Designing a minibinder against a Rhodococcus luciferase domain-containing protein

An arginine, set in a loop crowded with other arginines, is the landmark of this site on a luciferase domain-containing protein from an unclassified Rhodococcus. Beside that loop lies a greasy patch of leucine, valine and proline. A helical minibinder of 70 residues spans both surfaces, mainly with its second and third helices. All structures and outcomes described here are computed, and none has been measured.

Target sequence: MAPYPIPHRQTGDTAGPEGVAALSGLLESYASASEGRMYMARSRFERRGEALFVADDFRTTPVLRKSGGELVHVHSGDGSLHVVTDLSDAQAIIDAGWGELHPLAGRPLVGLPEPYVLLYSPRDKGDLRQISLIVDRVVRSALQRPS

Starting binder: SLFEREARRLVELSEEILRMAYESGIATRLEFDYLMDYIDYIREALDEGEDVRSQLDYLRQIYRNIRALL

The predicted pose of the binder on its target:
Amino acid sequence: MAPYPIPHRQTGDTAGPEGVAALSGLLESYASASEGRMYMARSRFERRGEALFVADDFRTTPVLRKSGGELVHVHSGDGSLHVVTDLSDAQAIIDAGWGELHPLAGRPLVGLPEPYVLLYSPRDKGDLRQISLIVDRVVRSALQRPS
Amino acid sequence: SLFEREARRLVELSEEILRMAYESGIATRLEFDYLMDYIDYIREALDEGEDVRSQLDYLRQIYRNIRALL
Repeated sequence: MAPYPIPHRQTGDTAGPEGVAALSGLLESYASASEGRMYMARSRFERRGEALFVADDFRTTPVLRKSGGELVHVHSGDGSLHVVTDLSDAQAIIDAGWGELHPLAGRPLVGLPEPYVLLYSPRDKGDLRQISLIVDRVVRSALQRPS
Repeated sequence: SLFEREARRLVELSEEILRMAYESGIATRLEFDYLMDYIDYIREALDEGEDVRSQLDYLRQIYRNIRALL
């Protein structure tokens, strides 16, 4: 897949309440449209907020089984996200400047899925569109069945 | 309830084993601070009566991870 474009946003900028609501609504729409393959629940790994989960019967990869199905979480305070991806998608996100690895991903004691990626807060509508495309790719990849 | 008592016991055991891992040098300071904050969060959530079943499953995994390295 083609890499995502490199973002041009200032460090420390955060999404406003409308951006957070848009991202939360996006996650809810995936759950609603999934015919029971995805659902919203309280995040396993974050202190607060809801996350989009892949239902148990559809956790076809080791990383999804290790995450307990948690796929995407929106941080209500700033609109950043954590996503569970495969290695190639994580590399593409980081290389394009849209995110970074969680500093404790891969540490044996912590038990976070690997990779576990922070997506930076969308600052404006352009960022929101790009972040939404990344999330869509993460969701589509998670629901792919082997043939 | 029985569930709450078992949950609070897991919280206590996890804190104890994490402190042991830190004192022995197996856990870094960053790992200790991160996991202790998560333990404190679960304790607070239990005090507030929040449903933390999935979070407790993750904490149990953390406990097992630490125990395996001691």

Each design alters the binder and is compared with the parent, meaning the best design up to that point.

1. The first change is S to N at position 54, in the third helix, where serine hydrogen-bonds to the target's R44. The design is superior by the score and becomes the parent. Asparagine bonds instead to the backbone of the target's R42. Its longer side chain probably finds a steadier partner there than a mobile arginine offers.

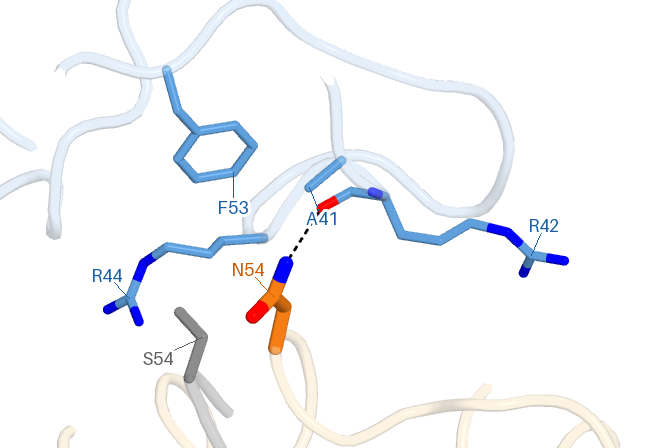
S to N at position 54 beside target R42 and R44, with the old side chain gray, the new one orange and target residues blue. These views use one predicted model apiece and draw its polar contacts as dashes; the description keeps to bonds found in a majority of the models.

2. In the loop before the third helix, E50 forms salt bridges with the target's R42 and R48. Changing E to D at position 50 leaves the score about level, and the parent stays. The shorter acid only grazes R42, which suggests that these bridges contribute little.

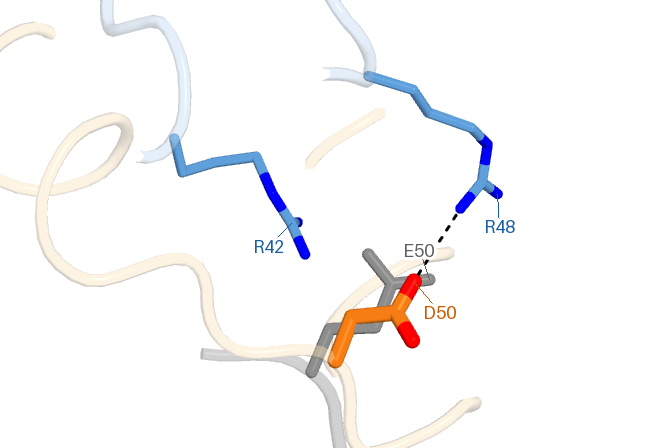
E to D at position 50, with target R42 and R48.

3. The binder's D57, in the third helix, makes only faint contact with the target's R44. With D to Y at position 57, the design is inferior by the score. The ring does lie against R44, but that contact may be a poor exchange for a negative charge near so many arginines.

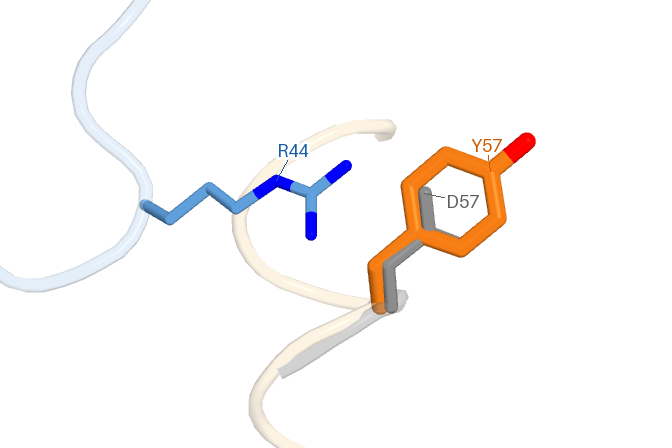
D to Y at position 57, with target R44.

4. Two changes come together, Y to V at position 34 and Y to W at position 58. In the second helix, Y34 rests against the target's H102, L104 and V110. In the third, Y58 lies on the target's R44 and F45 and bonds to the V110 backbone. By the score, the result is far inferior. Valine retains only L104, while tryptophan keeps the old contacts and adds packing against V110 and L112. Lost coverage at 34 or excess bulk at 58 could be responsible.

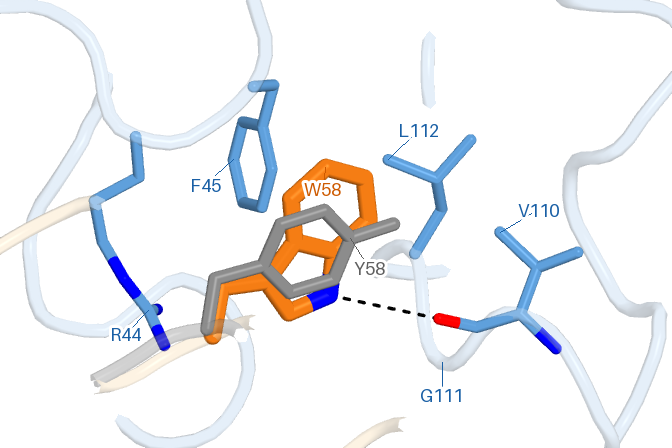
Y to W at position 58, with target R44, F45, V110 and L112.

5. The binder's I26, in a loop, brushes the target's L109. The change of I to V at position 26 makes no real difference to the score and is not kept. Valine brushes the same leucine, so the missing methyl group seems unimportant.

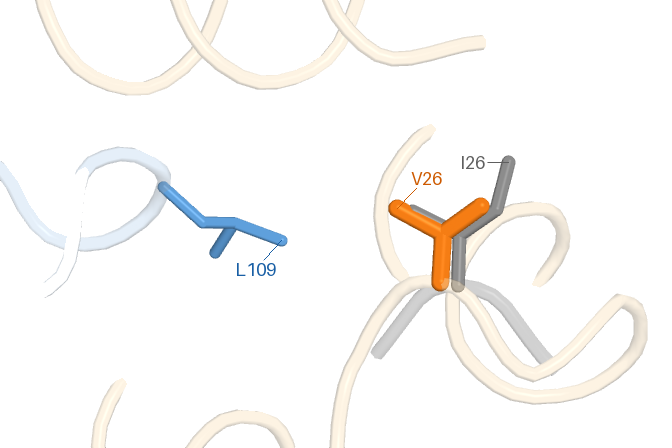
I to V at position 26, with target L109.

6. Next comes D to L at position 33, a second-helix position with no consistent target contact. The design scores about the same as the parent, which stands. Leucine just reaches the target's I6, apparently too lightly to matter.

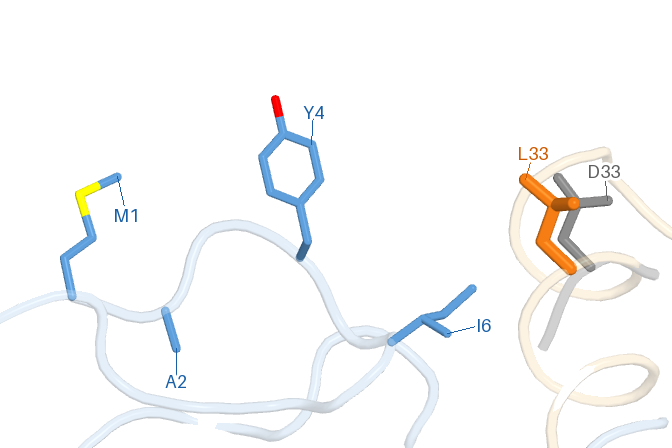
D to L at position 33, with target Y4 and I6.

7. This design combines Y to I at position 41 with Q to I at position 55. Y41, in the second helix, leans on the target's R47 and R48 and bonds to the R47 backbone. Q55, in the third, bonds to the backbone of the target's S43. The pair is far inferior by the score. I41 still meets both arginines and I55 meets the target's R42, but neither side chain can hydrogen-bond. Losing polar contacts with this loop is a plausible cause, though the two changes cannot be separated.

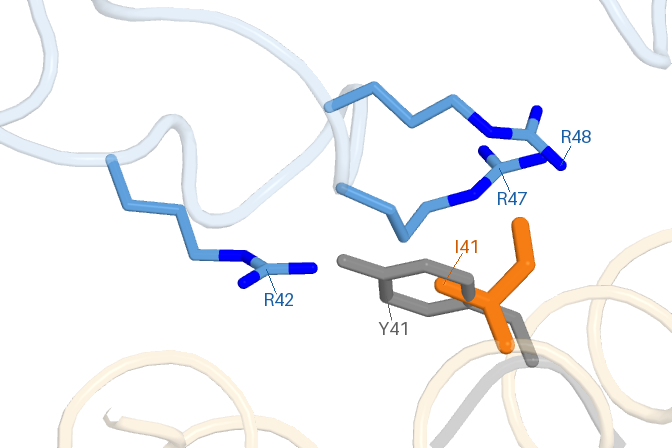
Y to I at position 41, with target R42, R47 and R48.

8. The changes are Q to N at position 55 and L to A at position 69. Q55 bonds to the target's S43 backbone, and L69, near the binder's end, rests on the target's L109. The design proves superior by the score, and both changes pass into the new parent. N55 bonds to the backbones of S43 and R44, while A69 nearly loses touch with L109. The binder's N65 also gains a bond to the L109 backbone. A closer polar fit may explain the gain, but neither change is tested alone.

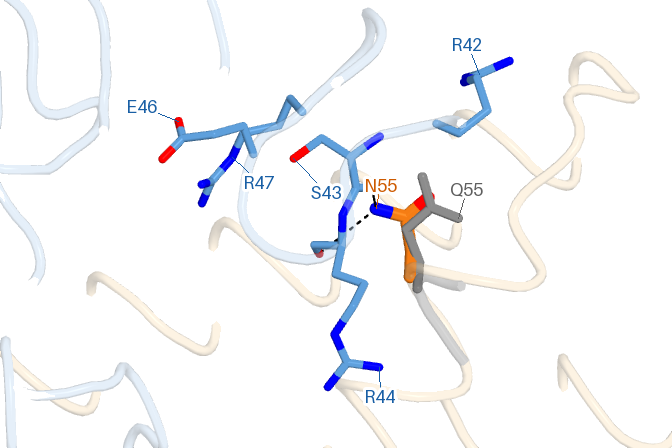
Q to N at position 55, with target S43, R44 and E46.

9. The binder's N54 now bonds to the target's R42 backbone and lies against R44. Changing N to G at position 54 gives a design inferior by the score. Glycine has no side chain to make the bond and hardly reaches R44, and the binder's Y58 loses that arginine too. Glycine may also loosen the helix.

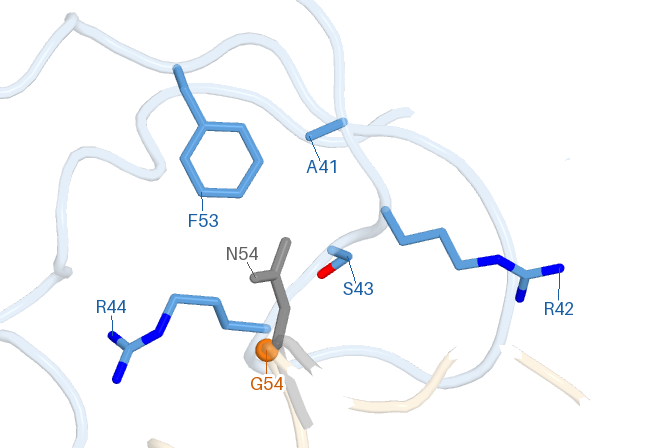
N to G at position 54, with target R42 and R44.

10. In the second helix, E31 forms a salt bridge with the target's R107 and touches V110. After the change of E to D at position 31, the score is essentially unchanged, as is the parent. Aspartate gives up V110 but preserves the bridge, so charge appears to matter more than length.

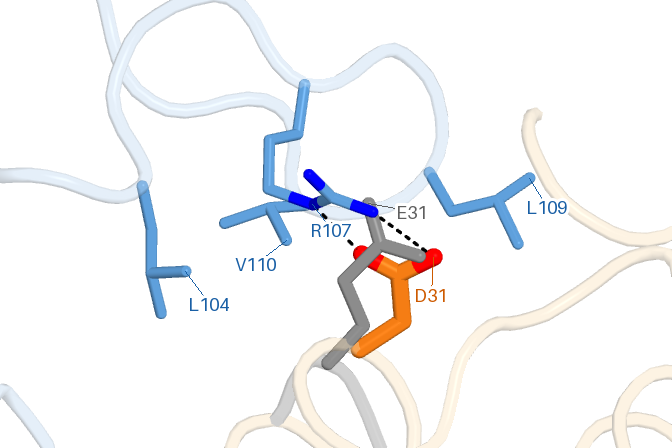
E to D at position 31, with target R107 and V110.

11. The same glutamate, paired with the target's R107, undergoes the change E to F at position 31. This design is far inferior by the score. The ring settles against the target's L109 and V110, but the salt bridge disappears, along with the bond from the binder's N65 to the target's P108 backbone. Greasy contact seems unable to replace the charge pair.

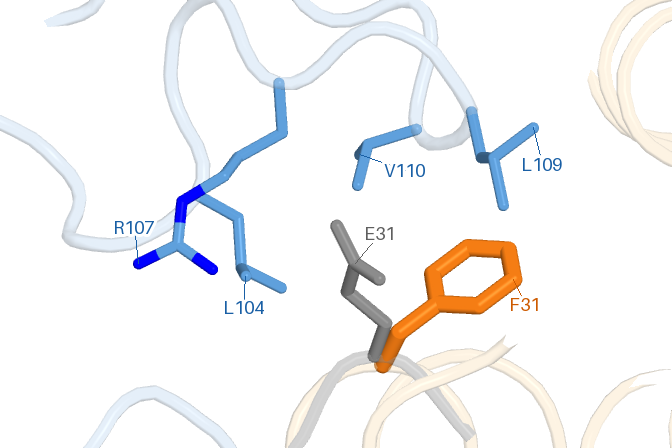
E to F at position 31, with target R107, L109 and V110.

12. The binder's Y34 spans the target's I6, H102, L104 and V110. With Y to W at position 34, the design scores roughly even with the parent and is set aside. Tryptophan trades I6 for L112 and keeps the rest, suggesting that either large ring can cover this patch.

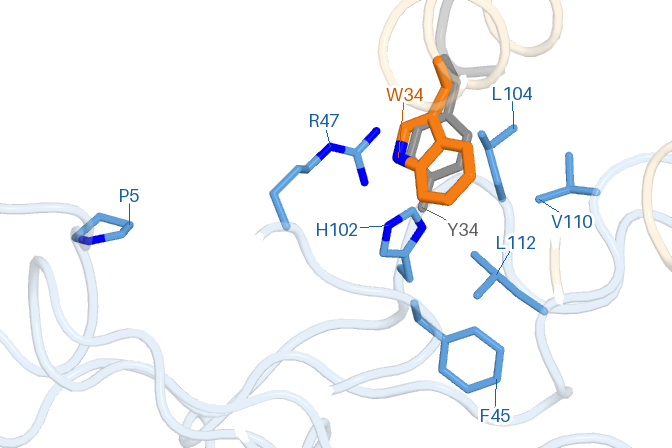
Y to W at position 34, with target H102, L104, V110 and L112.

13. Late in the third helix, I66 sits against the target's L109. The score hardly responds to I to V at position 66, and the parent remains. Valine makes only glancing contact with L109, so tight packing here is probably dispensable.

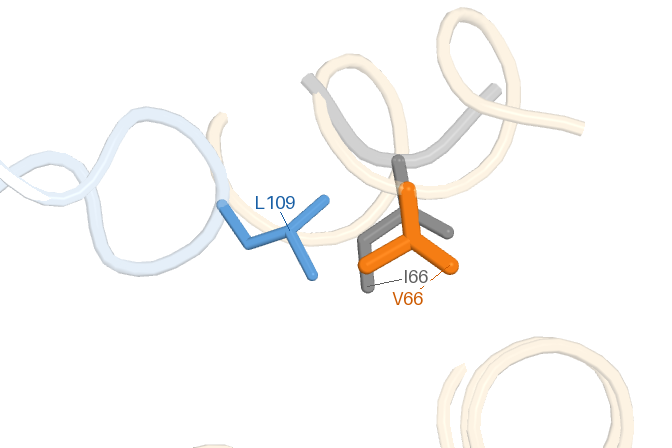
I to V at position 66, with target L109.

14. The change L to I at position 30 alters a second-helix residue that meets the target's P5 and L104. The result is comparable by the score and is not carried forward. Isoleucine meets the same residues, as might be expected of an equally large, equally greasy side chain.

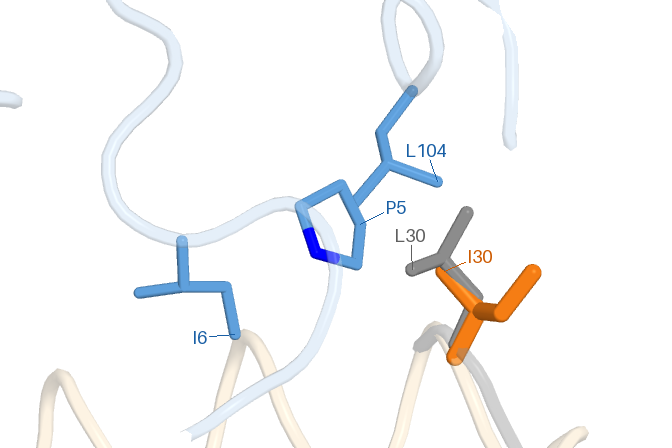
L to I at position 30, with target P5 and L104.

15. The change N to R at position 54 replaces the asparagine bonded to the target's R42 backbone. By the score, this design is inferior. Arginine stretches across the target's A41, R44 and F53 without making that bond. Its positive charge may also be unwelcome among the target's arginines.

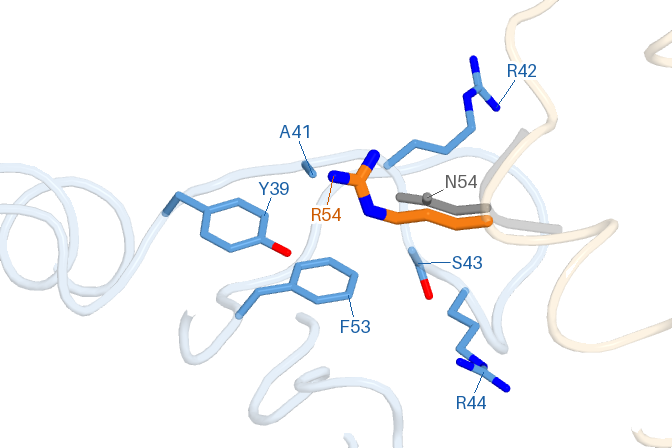
N to R at position 54, with target A41, R42, R44 and F53.

16. Here E to S at position 31 accompanies N to A at position 65. E31 pairs with the target's R107, while N65, in the third helix, bonds to the backbones of the target's P108 and L109 and rests against the latter. The combination is far inferior by the score. Both small replacements merely skim the target. The lost salt bridge fits the result of design 11, but the lost backbone bonds could matter as well.

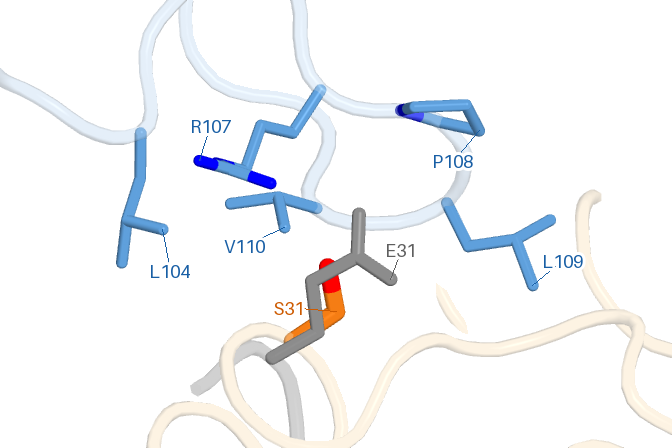
E to S at position 31, with target R107, P108 and V110.

17. The tyrosine covering the target's I6, H102, L104 and V110 undergoes the change Y to I at position 34. The score marks this design as far inferior. Isoleucine reaches only the target's Y4 and L104, and the binder's L35, D37 and Y38 each lose contact with a target partner. Read with designs 4 and 12, this suggests that the patch needs the breadth of an aromatic ring.

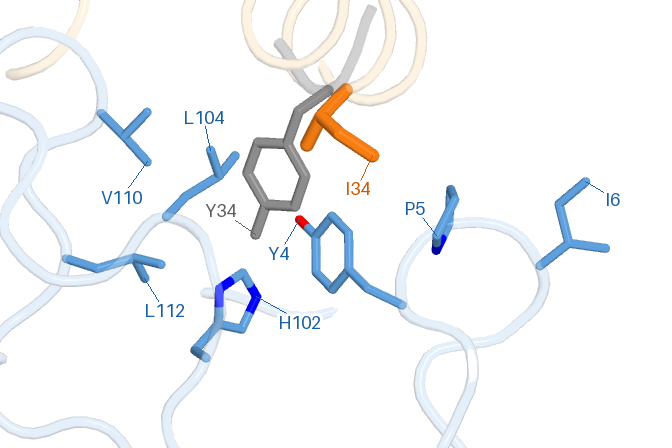
Y to I at position 34, with target H102, L104 and V110.

18. The binder's Y41 now lies along the target's R47 and R48 and bonds to the R48 backbone. Changing Y to Q at position 41 yields a design superior by the score, which becomes the parent. Glutamine touches only R47. The binder's E44 gains a salt bridge to that arginine as D37 loses one, and the binder's Y38 shifts from R47 to the target's F45. A slimmer polar side chain may let the loop settle more comfortably.

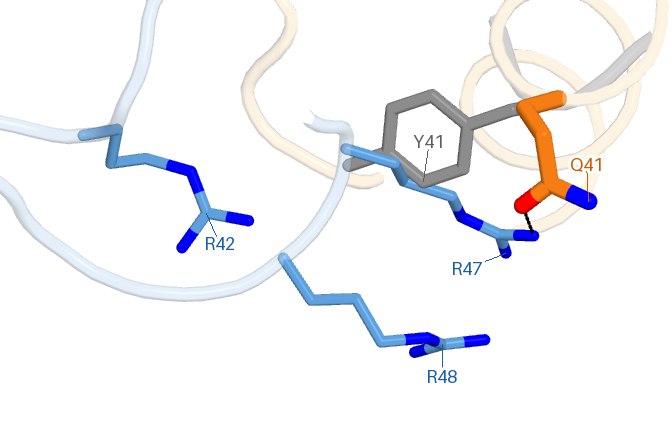
Y to Q at position 41, with target R42, R47 and R48.

19. The change N to V at position 54 again replaces the residue bonded to the target's R42 backbone. The design is far inferior by the score. Valine lies against R42 and R44 but cannot make the bond, and new polar contacts from the binder's E50 and N55 to R42 do not make up the loss. Serine, glycine, arginine and valine all lack that backbone bond, which probably explains asparagine's advantage.

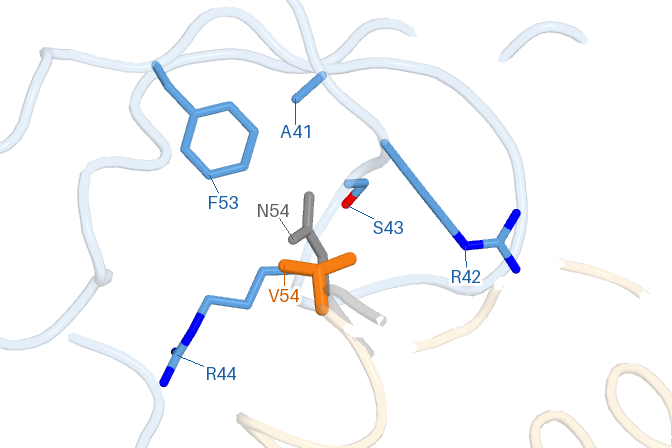
N to V at position 54, with target R42 and R44.

The best overall is design 18, which carries Q41, N54, N55 and A69. It is far superior to the starting binder by the score, and its interface is predicted with confidence.

Final binder: SLFEREARRLVELSEEILRMAYESGIATRLEFDYLMDYIDQIREALDEGEDVRNNLDYLRQIYRNIRAAL

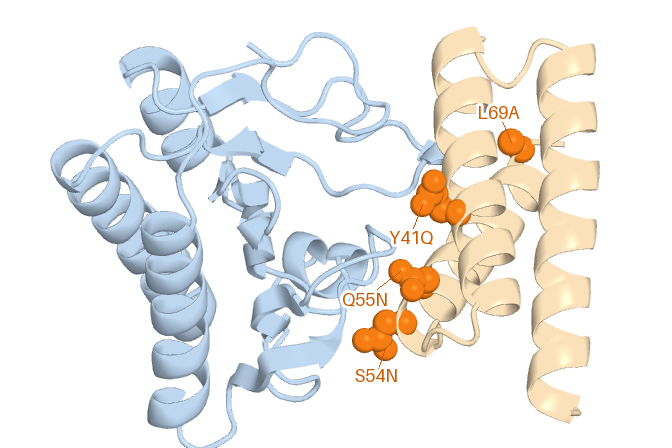
The final complex, with the target pale blue, the binder pale orange and the side chains that differ from the start as orange spheres.

Along the target's arginine-rich loop, the predictions favor compact polar side chains that reach the backbone. Asparagine at binder position 54 has the clearest support, and asparagine at 55, adopted alongside alanine at 69, bonds to the same loop. Glutamine is preferred to tyrosine at 41. In the final model, the binder's E44, E48 and E50 pair with the target's R47, and its D57 pairs with R44.

On the greasy patch, the predictions favor a large aromatic ring at binder position 34 and an acid of either length at 31, facing the target's R107. The binder's Y38, Y58 and N65 add packing and backbone bonds, although none is changed alone. Positions 26, 30 and 66 tolerate the similar greasy residues tried. The changes to avoid are a smaller branched residue at 34, loss of the acid at 31, tyrosine at 57, glycine, arginine or valine at 54, and isoleucines together at 41 and 55.